Side-chain substitutions in a minibinder against an ArsR family regulator

The target was an ArsR family transcriptional regulator from a Candidatus Aenigmatarchaeota archaeon.

Target sequence: MLWDDVSFVLGSPLAKKILIVINESKEPIAPVQISKLTKIQRTNVSKKLIPLVEKKLVICVNPESRKWRFYEITPKGREVLEKLNRMQ

Starting minibinder, 71 residues: SAADEAELAKMSPEERRALFARAVEIAEEVIEKYGARSREDVEKLAAFLRQKYGNLLGNQTVRIMIVMVEQ

Structure prediction before any mutation:
């Protein structure tokens, strides 16, 4: 299963950029902040967050909120990025 | 602050996330109640509330409020 997640991120440059920006953030980060840092449109950030959360590479810190959601990287997400970096 | 950082370092990931989620809730409530629309509004409001009521708003909550008004 971890290999499937590495392959997903490797095959999706947008997901990779988003995951990197989340990993570099010192605190939970909102889609609007990710959009500003990556230059990816907010709607595309939101679309890519869905599979990143499904794969447990990121977690929504405040899932009960309907209006404002913030995300942080998980240990699994960091492991995926470490494996991708070793492939360079 | 150093004391705040030491306390956060001792918290589990789950506790740290819960603290952040509560700060988001507070930020939403304060913006709704007082109607802040800009970073300047948030900074003036935070200074006013701290002066009048003490440490009502932590720095994390203020940073979250700024994210909310600068979208």

Every structure and outcome here reflects a computed prediction of the interface, not a laboratory measurement.

Candidate 1. The substitutions R17Q/A21Q, both in the binder's second helix, brought a large predicted loss against the starting design. Binder Arg17 had rested against target Ile59 and Val61 and formed a salt bridge with Glu72, while binder Ala21 met target Asn62. Glutamine removed the charge at one position and added bulk at the other. Either could have been responsible, and the candidate could not be placed reliably on the target. The starting design remained the current lead.

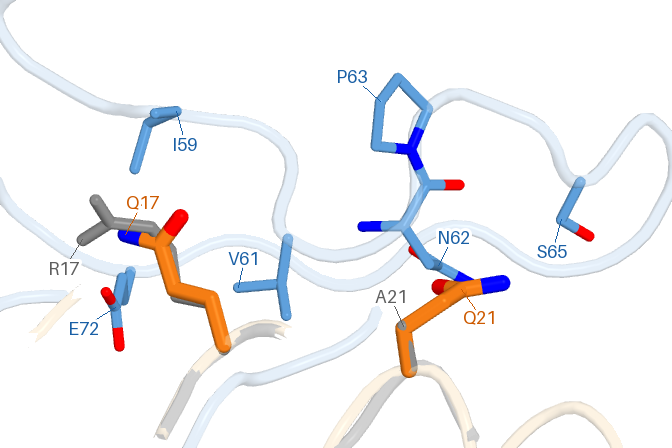
R17Q/A21Q laid onto the earlier pose near target Ile59, Val61, Asn62 and Glu72, with old side chains gray, new ones orange and target residues blue. Dashes in these pictures mark polar contacts in a single prediction; a bond that most other predictions lack is treated as absent in the text.

Candidate 2. Q51R, in the third helix, left the prediction essentially unchanged. Neither glutamine nor arginine made a lasting contact with the target, so the new positive charge had no evident partner there. Elsewhere, binder Gln71 gained a contact with target Val32, and binder Ile64 lost one with target Phe70. The substitution was not kept.

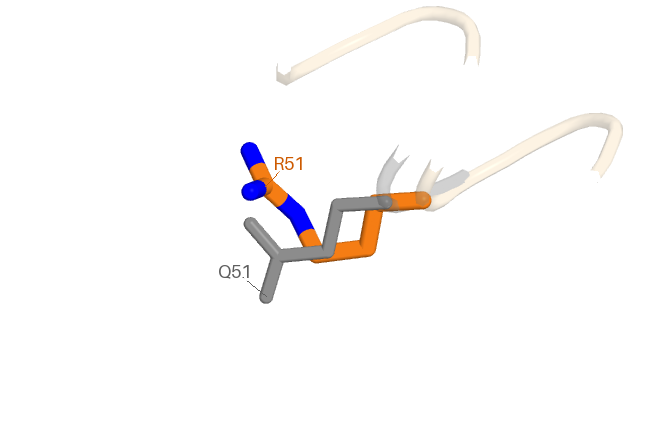
Q51R, with no target residue close enough to be drawn.

Candidate 3. With A2E/I66L, in the first and fourth helices, the design performed about as well as the current lead in silico. Neither position engaged the target consistently, before or after. Binder Glu28 acquired a hydrogen bond to target Ser65 and binder Gln71 lost its contact with target Trp68, an exchange with no apparent net benefit. Both substitutions were dropped.

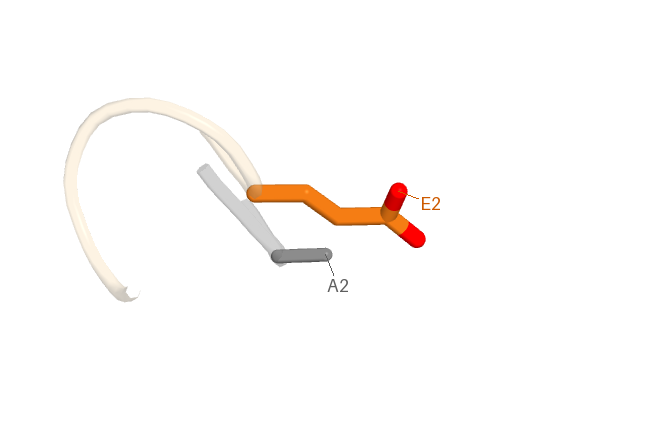
The A2E site, with no target residue within drawing distance.

Candidate 4. V24A, in the second helix, underperformed in silico and was discarded. Binder Val24 had lain against the ring of target Phe70, whereas alanine only grazed that residue and Asn62. Removing two methyl groups probably left the aromatic surface poorly covered. Other contacts shifted too: binder Ala21 parted from target Asn62, and new interactions, including a backbone hydrogen bond between binder Met68 and target Trp68, did not compensate.

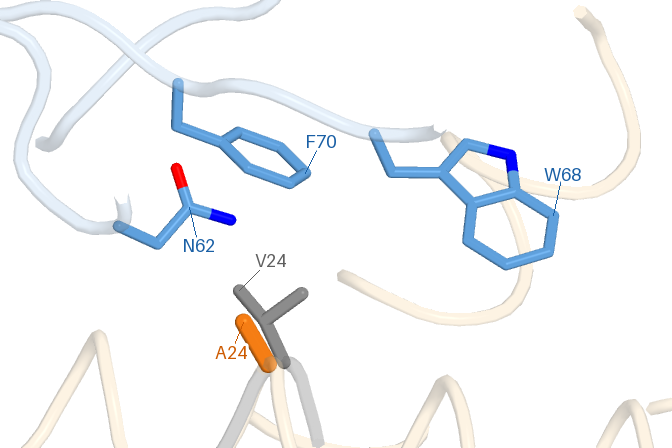
V24A beside target Asn62, Trp68 and Phe70.

Candidate 5. A predicted loss followed E28K/R63K, in the second and fourth helices, and the current lead stood. Binder Glu28 had leaned on target Trp68, but lysine only brushed Trp68 and Ser65. At binder position 63, lysine preserved the salt bridge that arginine had made with target Glu27. The diminished tryptophan contact was the more visible explanation, although the pairing left either substitution open to blame.

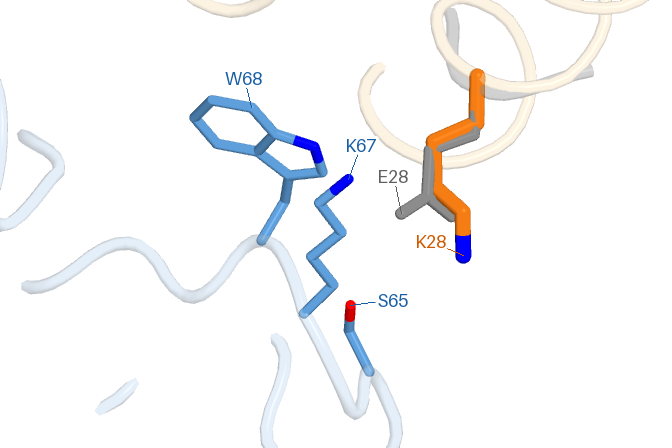
E28K near target Ser65, Lys67 and Trp68.

Candidate 6. F20P/M68F, again in the second and fourth helices, fell far behind in silico and was rejected. Binder Phe20 had covered a hydrophobic patch formed by target Pro28, Val61 and Phe70, and binder Met68 had touched target Trp68. No dependable arrangement of the complex emerged. Proline removed the aromatic ring and, lacking a backbone amide hydrogen, may have disturbed the helix, but the effect of Phe68 could not be separated.

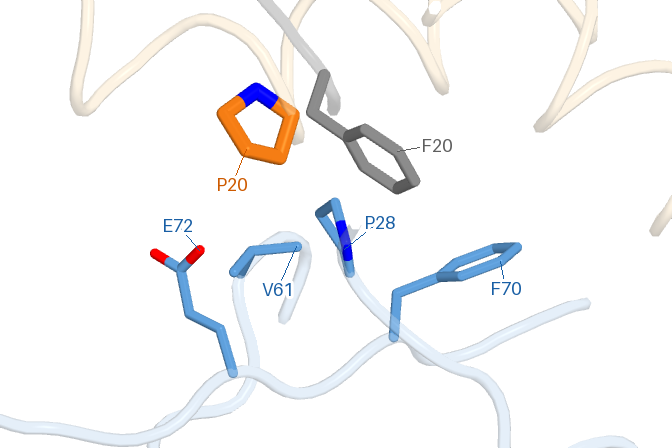
F20P with target Pro28, Val61, Phe70 and Glu72.

Candidate 7. The second-helix pair F20L/V24I produced a large predicted loss and was not retained. Binder Phe20 and Val24, a helical turn apart, had both contacted target Phe70. Although the replacements were also hydrophobic, the binder's position on the target became uncertain. Shape therefore seemed to matter: leucine lacks the flat face of phenylalanine, and isoleucine needs more room than valine.

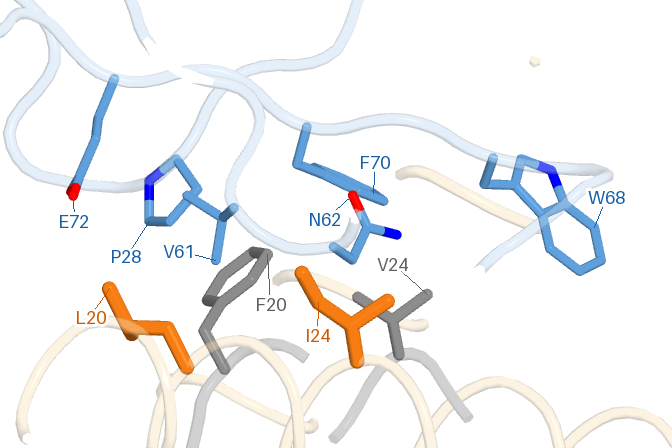
F20L/V24I among target Pro28, Val61, Asn62, Trp68 and Phe70.

Candidate 8. F20Q/A21G, at neighboring positions in the second helix, underperformed by a wide margin in silico. A polar amide replaced the ring that had met target Pro28, Val61 and Phe70, while glycine removed the methyl group next to target Asn62 and may have loosened the helix. With no trustworthy model of the complex, these remained possible causes only. The current lead was unchanged.

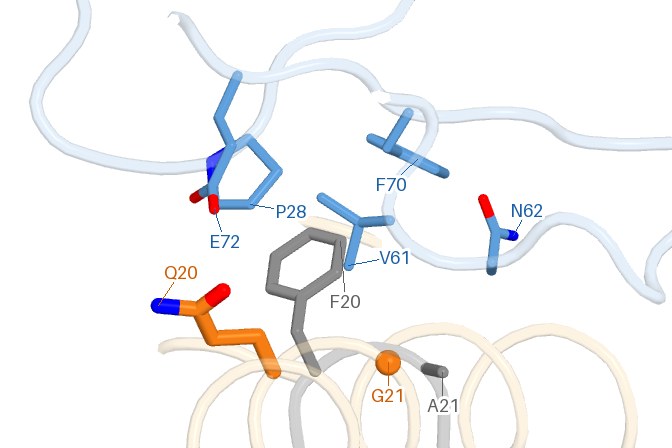
F20Q/A21G laid onto the earlier pose, near target Pro28, Val61, Asn62 and Phe70.

Candidate 9. For A21D, the result was a large predicted loss, and alanine stayed. Aspartate still contacted target Asn62, and binder Glu28 gained a hydrogen bond to target Ser65, so the contacts did not account for the outcome. One possibility was that a close-fitting site suited to a methyl group could not easily accommodate a carboxylate, which is costly to strip of water.

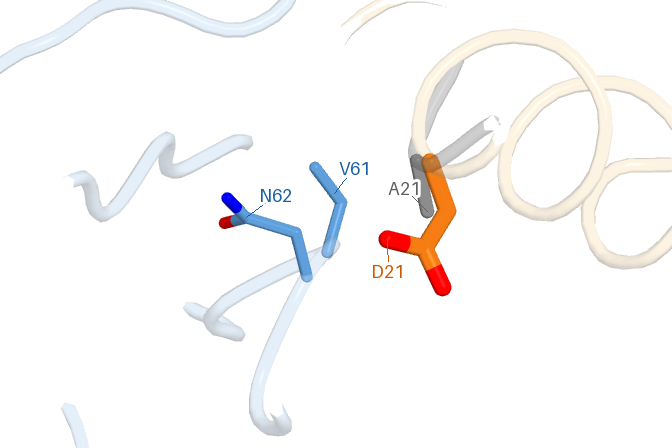
A21D next to target Val61 and Asn62.

Candidate 10. R63K/M68V, both in the fourth helix, greatly underperformed the current lead in silico and was set aside. Binder Lys63 kept the salt bridge to target Glu27, and binder Val68 still touched target Trp68. Binder Glu28 even gained a hydrogen bond to target Ser65, and binder Glu32 a salt bridge to target Lys67. The contacts thus offered no explanation. Valine may have covered the tryptophan less fully, but R63K had also been present in candidate 5, and neither substitution was isolated.

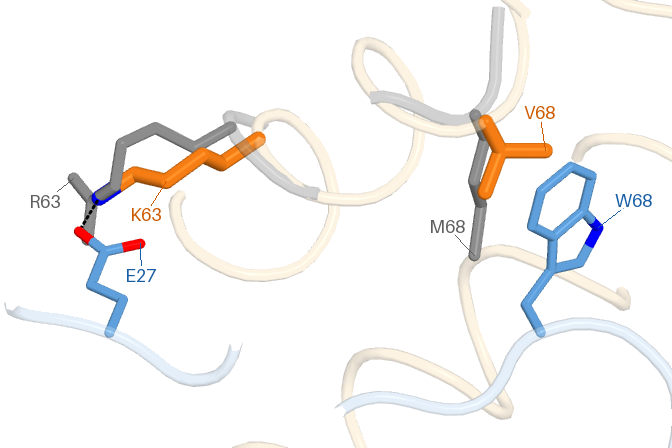
R63K/M68V with target Glu27 and Trp68.

Candidate 11. A47P, in the third helix, yielded a predicted gain and became the current lead. Neither alanine nor proline held a steady contact with the target, yet the interface changed. Binder Glu28 formed a hydrogen bond to the backbone of target Trp68, and binder Gln71 settled against target Val32 and hydrogen-bonded to Lys36. In exchange, binder Val67 left target Phe70, and binder Glu70 lost its backbone hydrogen bond to target Lys36. Proline restricts backbone geometry, so it may have acted indirectly by adjusting how the helices were presented.

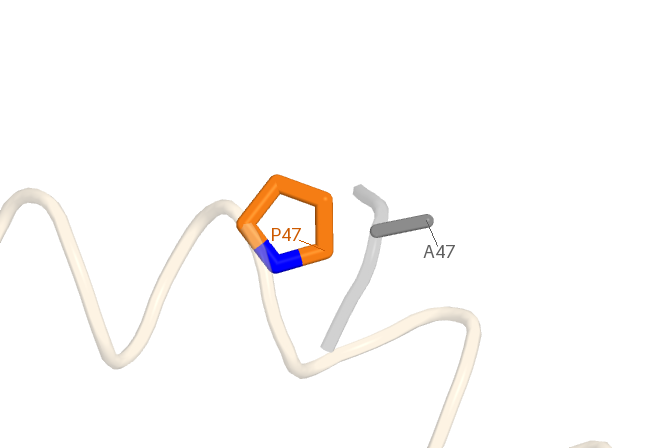
A47P, with the old binder laid onto the new pose and no target residue near enough to draw.

Candidate 12. V24W/M68F, in the second and fourth helices, led to a large predicted loss and was rejected. Binder Val24 and Met68 had lain against target Phe70 and Trp68, respectively, and with aromatic rings in their place the complex had no reliable geometry. Crowding was a plausible cause. Together with candidates 4 and 7, this suggested a narrow size preference at position 24, though only alanine had been tested there alone.

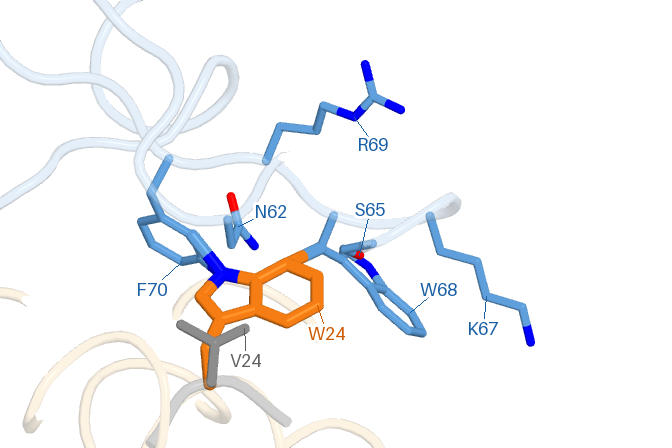
V24W near target Asn62, Ser65, Trp68 and Phe70.

Candidate 13. E7A, in the first helix, made no appreciable difference in silico. Binder position 7 had no persistent target partner as either glutamate or alanine, which fitted the indifference to its charge. Binder Arg63 added some packing against target Glu27, already its salt-bridge partner. The substitution was not carried forward.

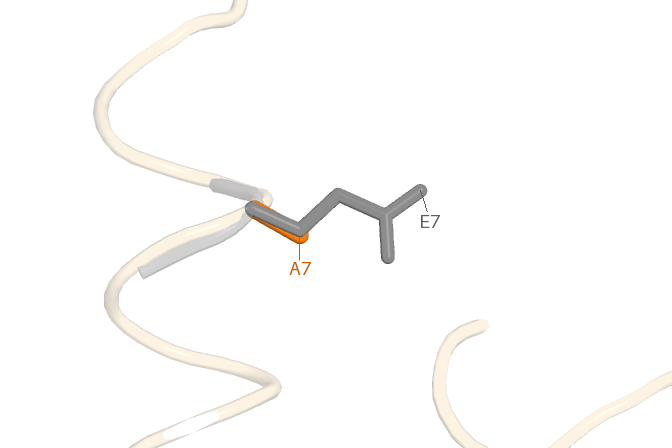
E7A, with no target residue close enough to appear.

Candidate 14. L8K/F48S, in the first and third helices, outperformed the current lead in silico and replaced it, with A47P retained. Binder Leu8 had made no consistent target contact, but lysine formed a salt bridge with target Glu27, a natural partner for a long, positively charged side chain. Binder position 48 had no steady target contact in either form. The new charge pair was the likelier source of the gain, but an effect of Ser48 on the binder's own packing could not be excluded.

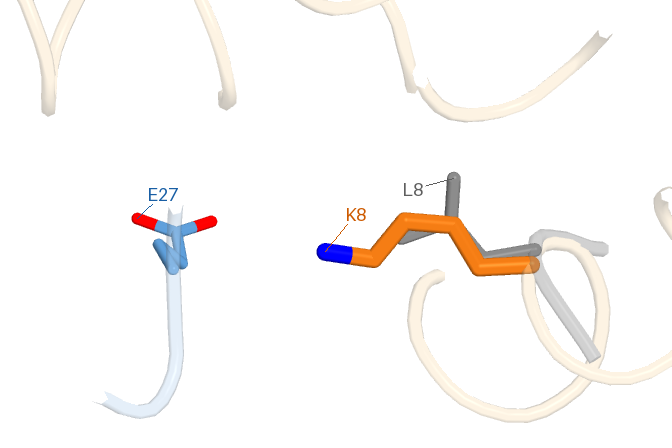
L8K and target Glu27.

Candidate 15. E28D, in the second helix, came out level with the current lead in the prediction. Binder Glu28 had rested against target Lys67 and Trp68 and hydrogen-bonded to the Trp68 backbone. Aspartate, shorter by one methylene group, gave up these interactions for a salt bridge with target Lys67. The trade appeared roughly even, and glutamate was kept.

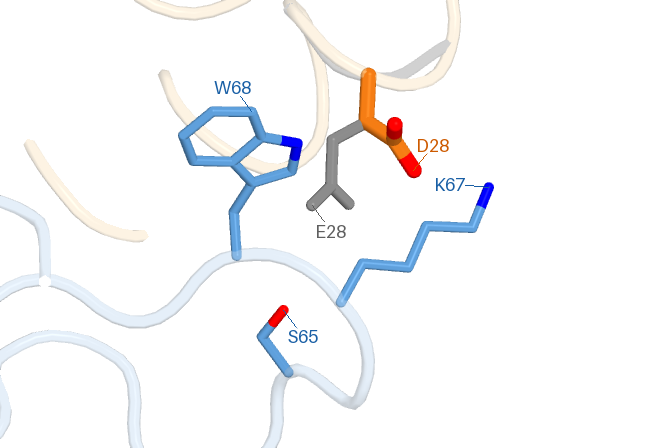
E28D beside target Ser65, Lys67 and Trp68.

Candidate 16. M68V/Q71Y, in the fourth helix and the terminal loop, incurred a large predicted loss and was discarded. Binder Val68 still met target Trp68. Tyrosine spread across target Val32, Gln33, Lys36 and Trp68 but lacked glutamine's hydrogen bond to Lys36, and binder Val67 regained target Phe70. Meanwhile, target Glu27 lost both its salt bridge with binder Lys8 and a hydrogen bond with binder Gln60. Broader packing may have come at the expense of polar interactions, although M68V, shared with candidate 10, was also suspect.

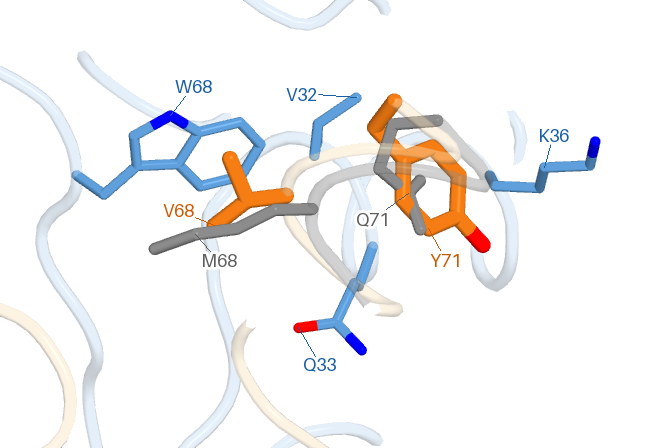
M68V/Q71Y with target Val32, Gln33, Lys36 and Trp68.

Candidate 17. M68I, in the fourth helix, proved about neutral in silico and was not adopted. Isoleucine maintained methionine's contact with target Trp68, and binder Ile64 picked up a contact with target Phe70. Because isoleucine and valine both branch at the beta carbon, branching alone was unlikely to explain candidates 10 and 16. Valine's smaller size or the accompanying substitutions were more plausible causes.

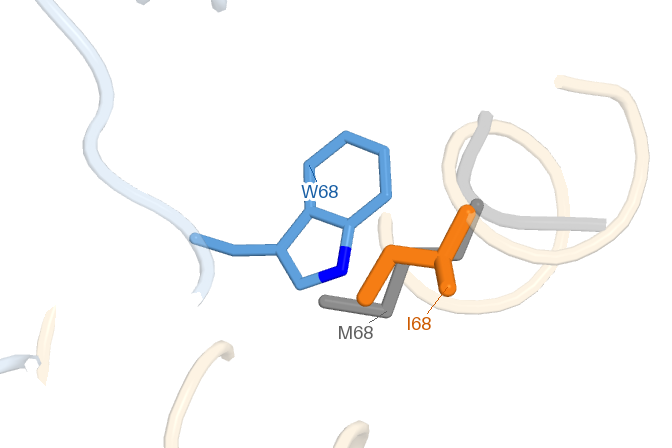
M68I next to target Trp68.

The best design overall was candidate 14, which carried L8K/A47P/F48S. It far outperformed the starting design in silico, and its interface was predicted with confidence.

Final sequence: SAADEAEKAKMSPEERRALFARAVEIAEEVIEKYGARSREDVEKLAPSLRQKYGNLLGNQTVRIMIVMVEQ

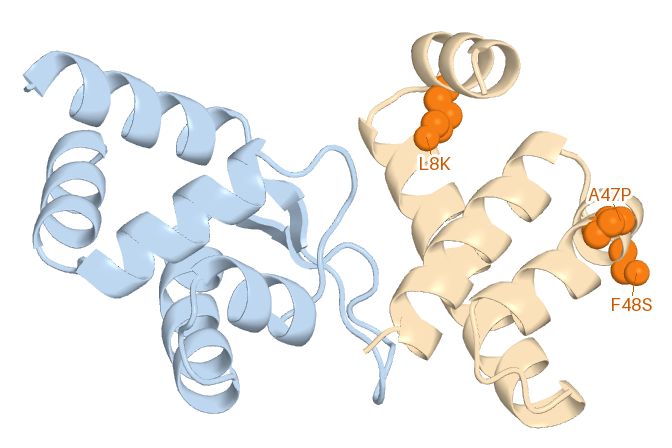
The whole final complex, with the target pale blue, the binder pale orange and the side chains that differ from the start as orange spheres.

The predictions favored a binder whose second helix fitted the target closely. Binder Phe20 supplied an aromatic ring for target Pro28, Val61 and Phe70, binder Val24 a compact hydrophobic group for target Phe70, and binder Ala21 a small, uncharged neighbor for target Asn62. Binder Arg17 combined packing on target Ile59 and Val61 with a positive charge for Glu72. Single substitutions supported the preferences at positions 21 and 24, whereas those at 17 and 20 rested on paired changes.

Around this core, the favored designs met target Lys67 and Trp68 with an acidic residue at binder position 28, and covered that tryptophan with methionine or isoleucine at binder position 68. Binder Val67 lay against target Gln33, and binder Gln71 offered a hydrogen bond to target Lys36. Target Glu27 was served by positive or polar partners in binder Lys8, Gln60 and Arg63. Outside the contact surface, binder Pro47 improved the prediction on its own, while Ser48 was tested only alongside Lys8.

The predictions argued against aspartate at binder position 21 and alanine at 24. Less certainly, because the changes came in pairs, they disfavored replacing Arg17 or Phe20, enlarging Val24, and placing lysine at 28 or 63, valine or phenylalanine at 68, or tyrosine at 71. Added contacts alone did not ensure a predicted gain, and both gains came with the second helix left intact.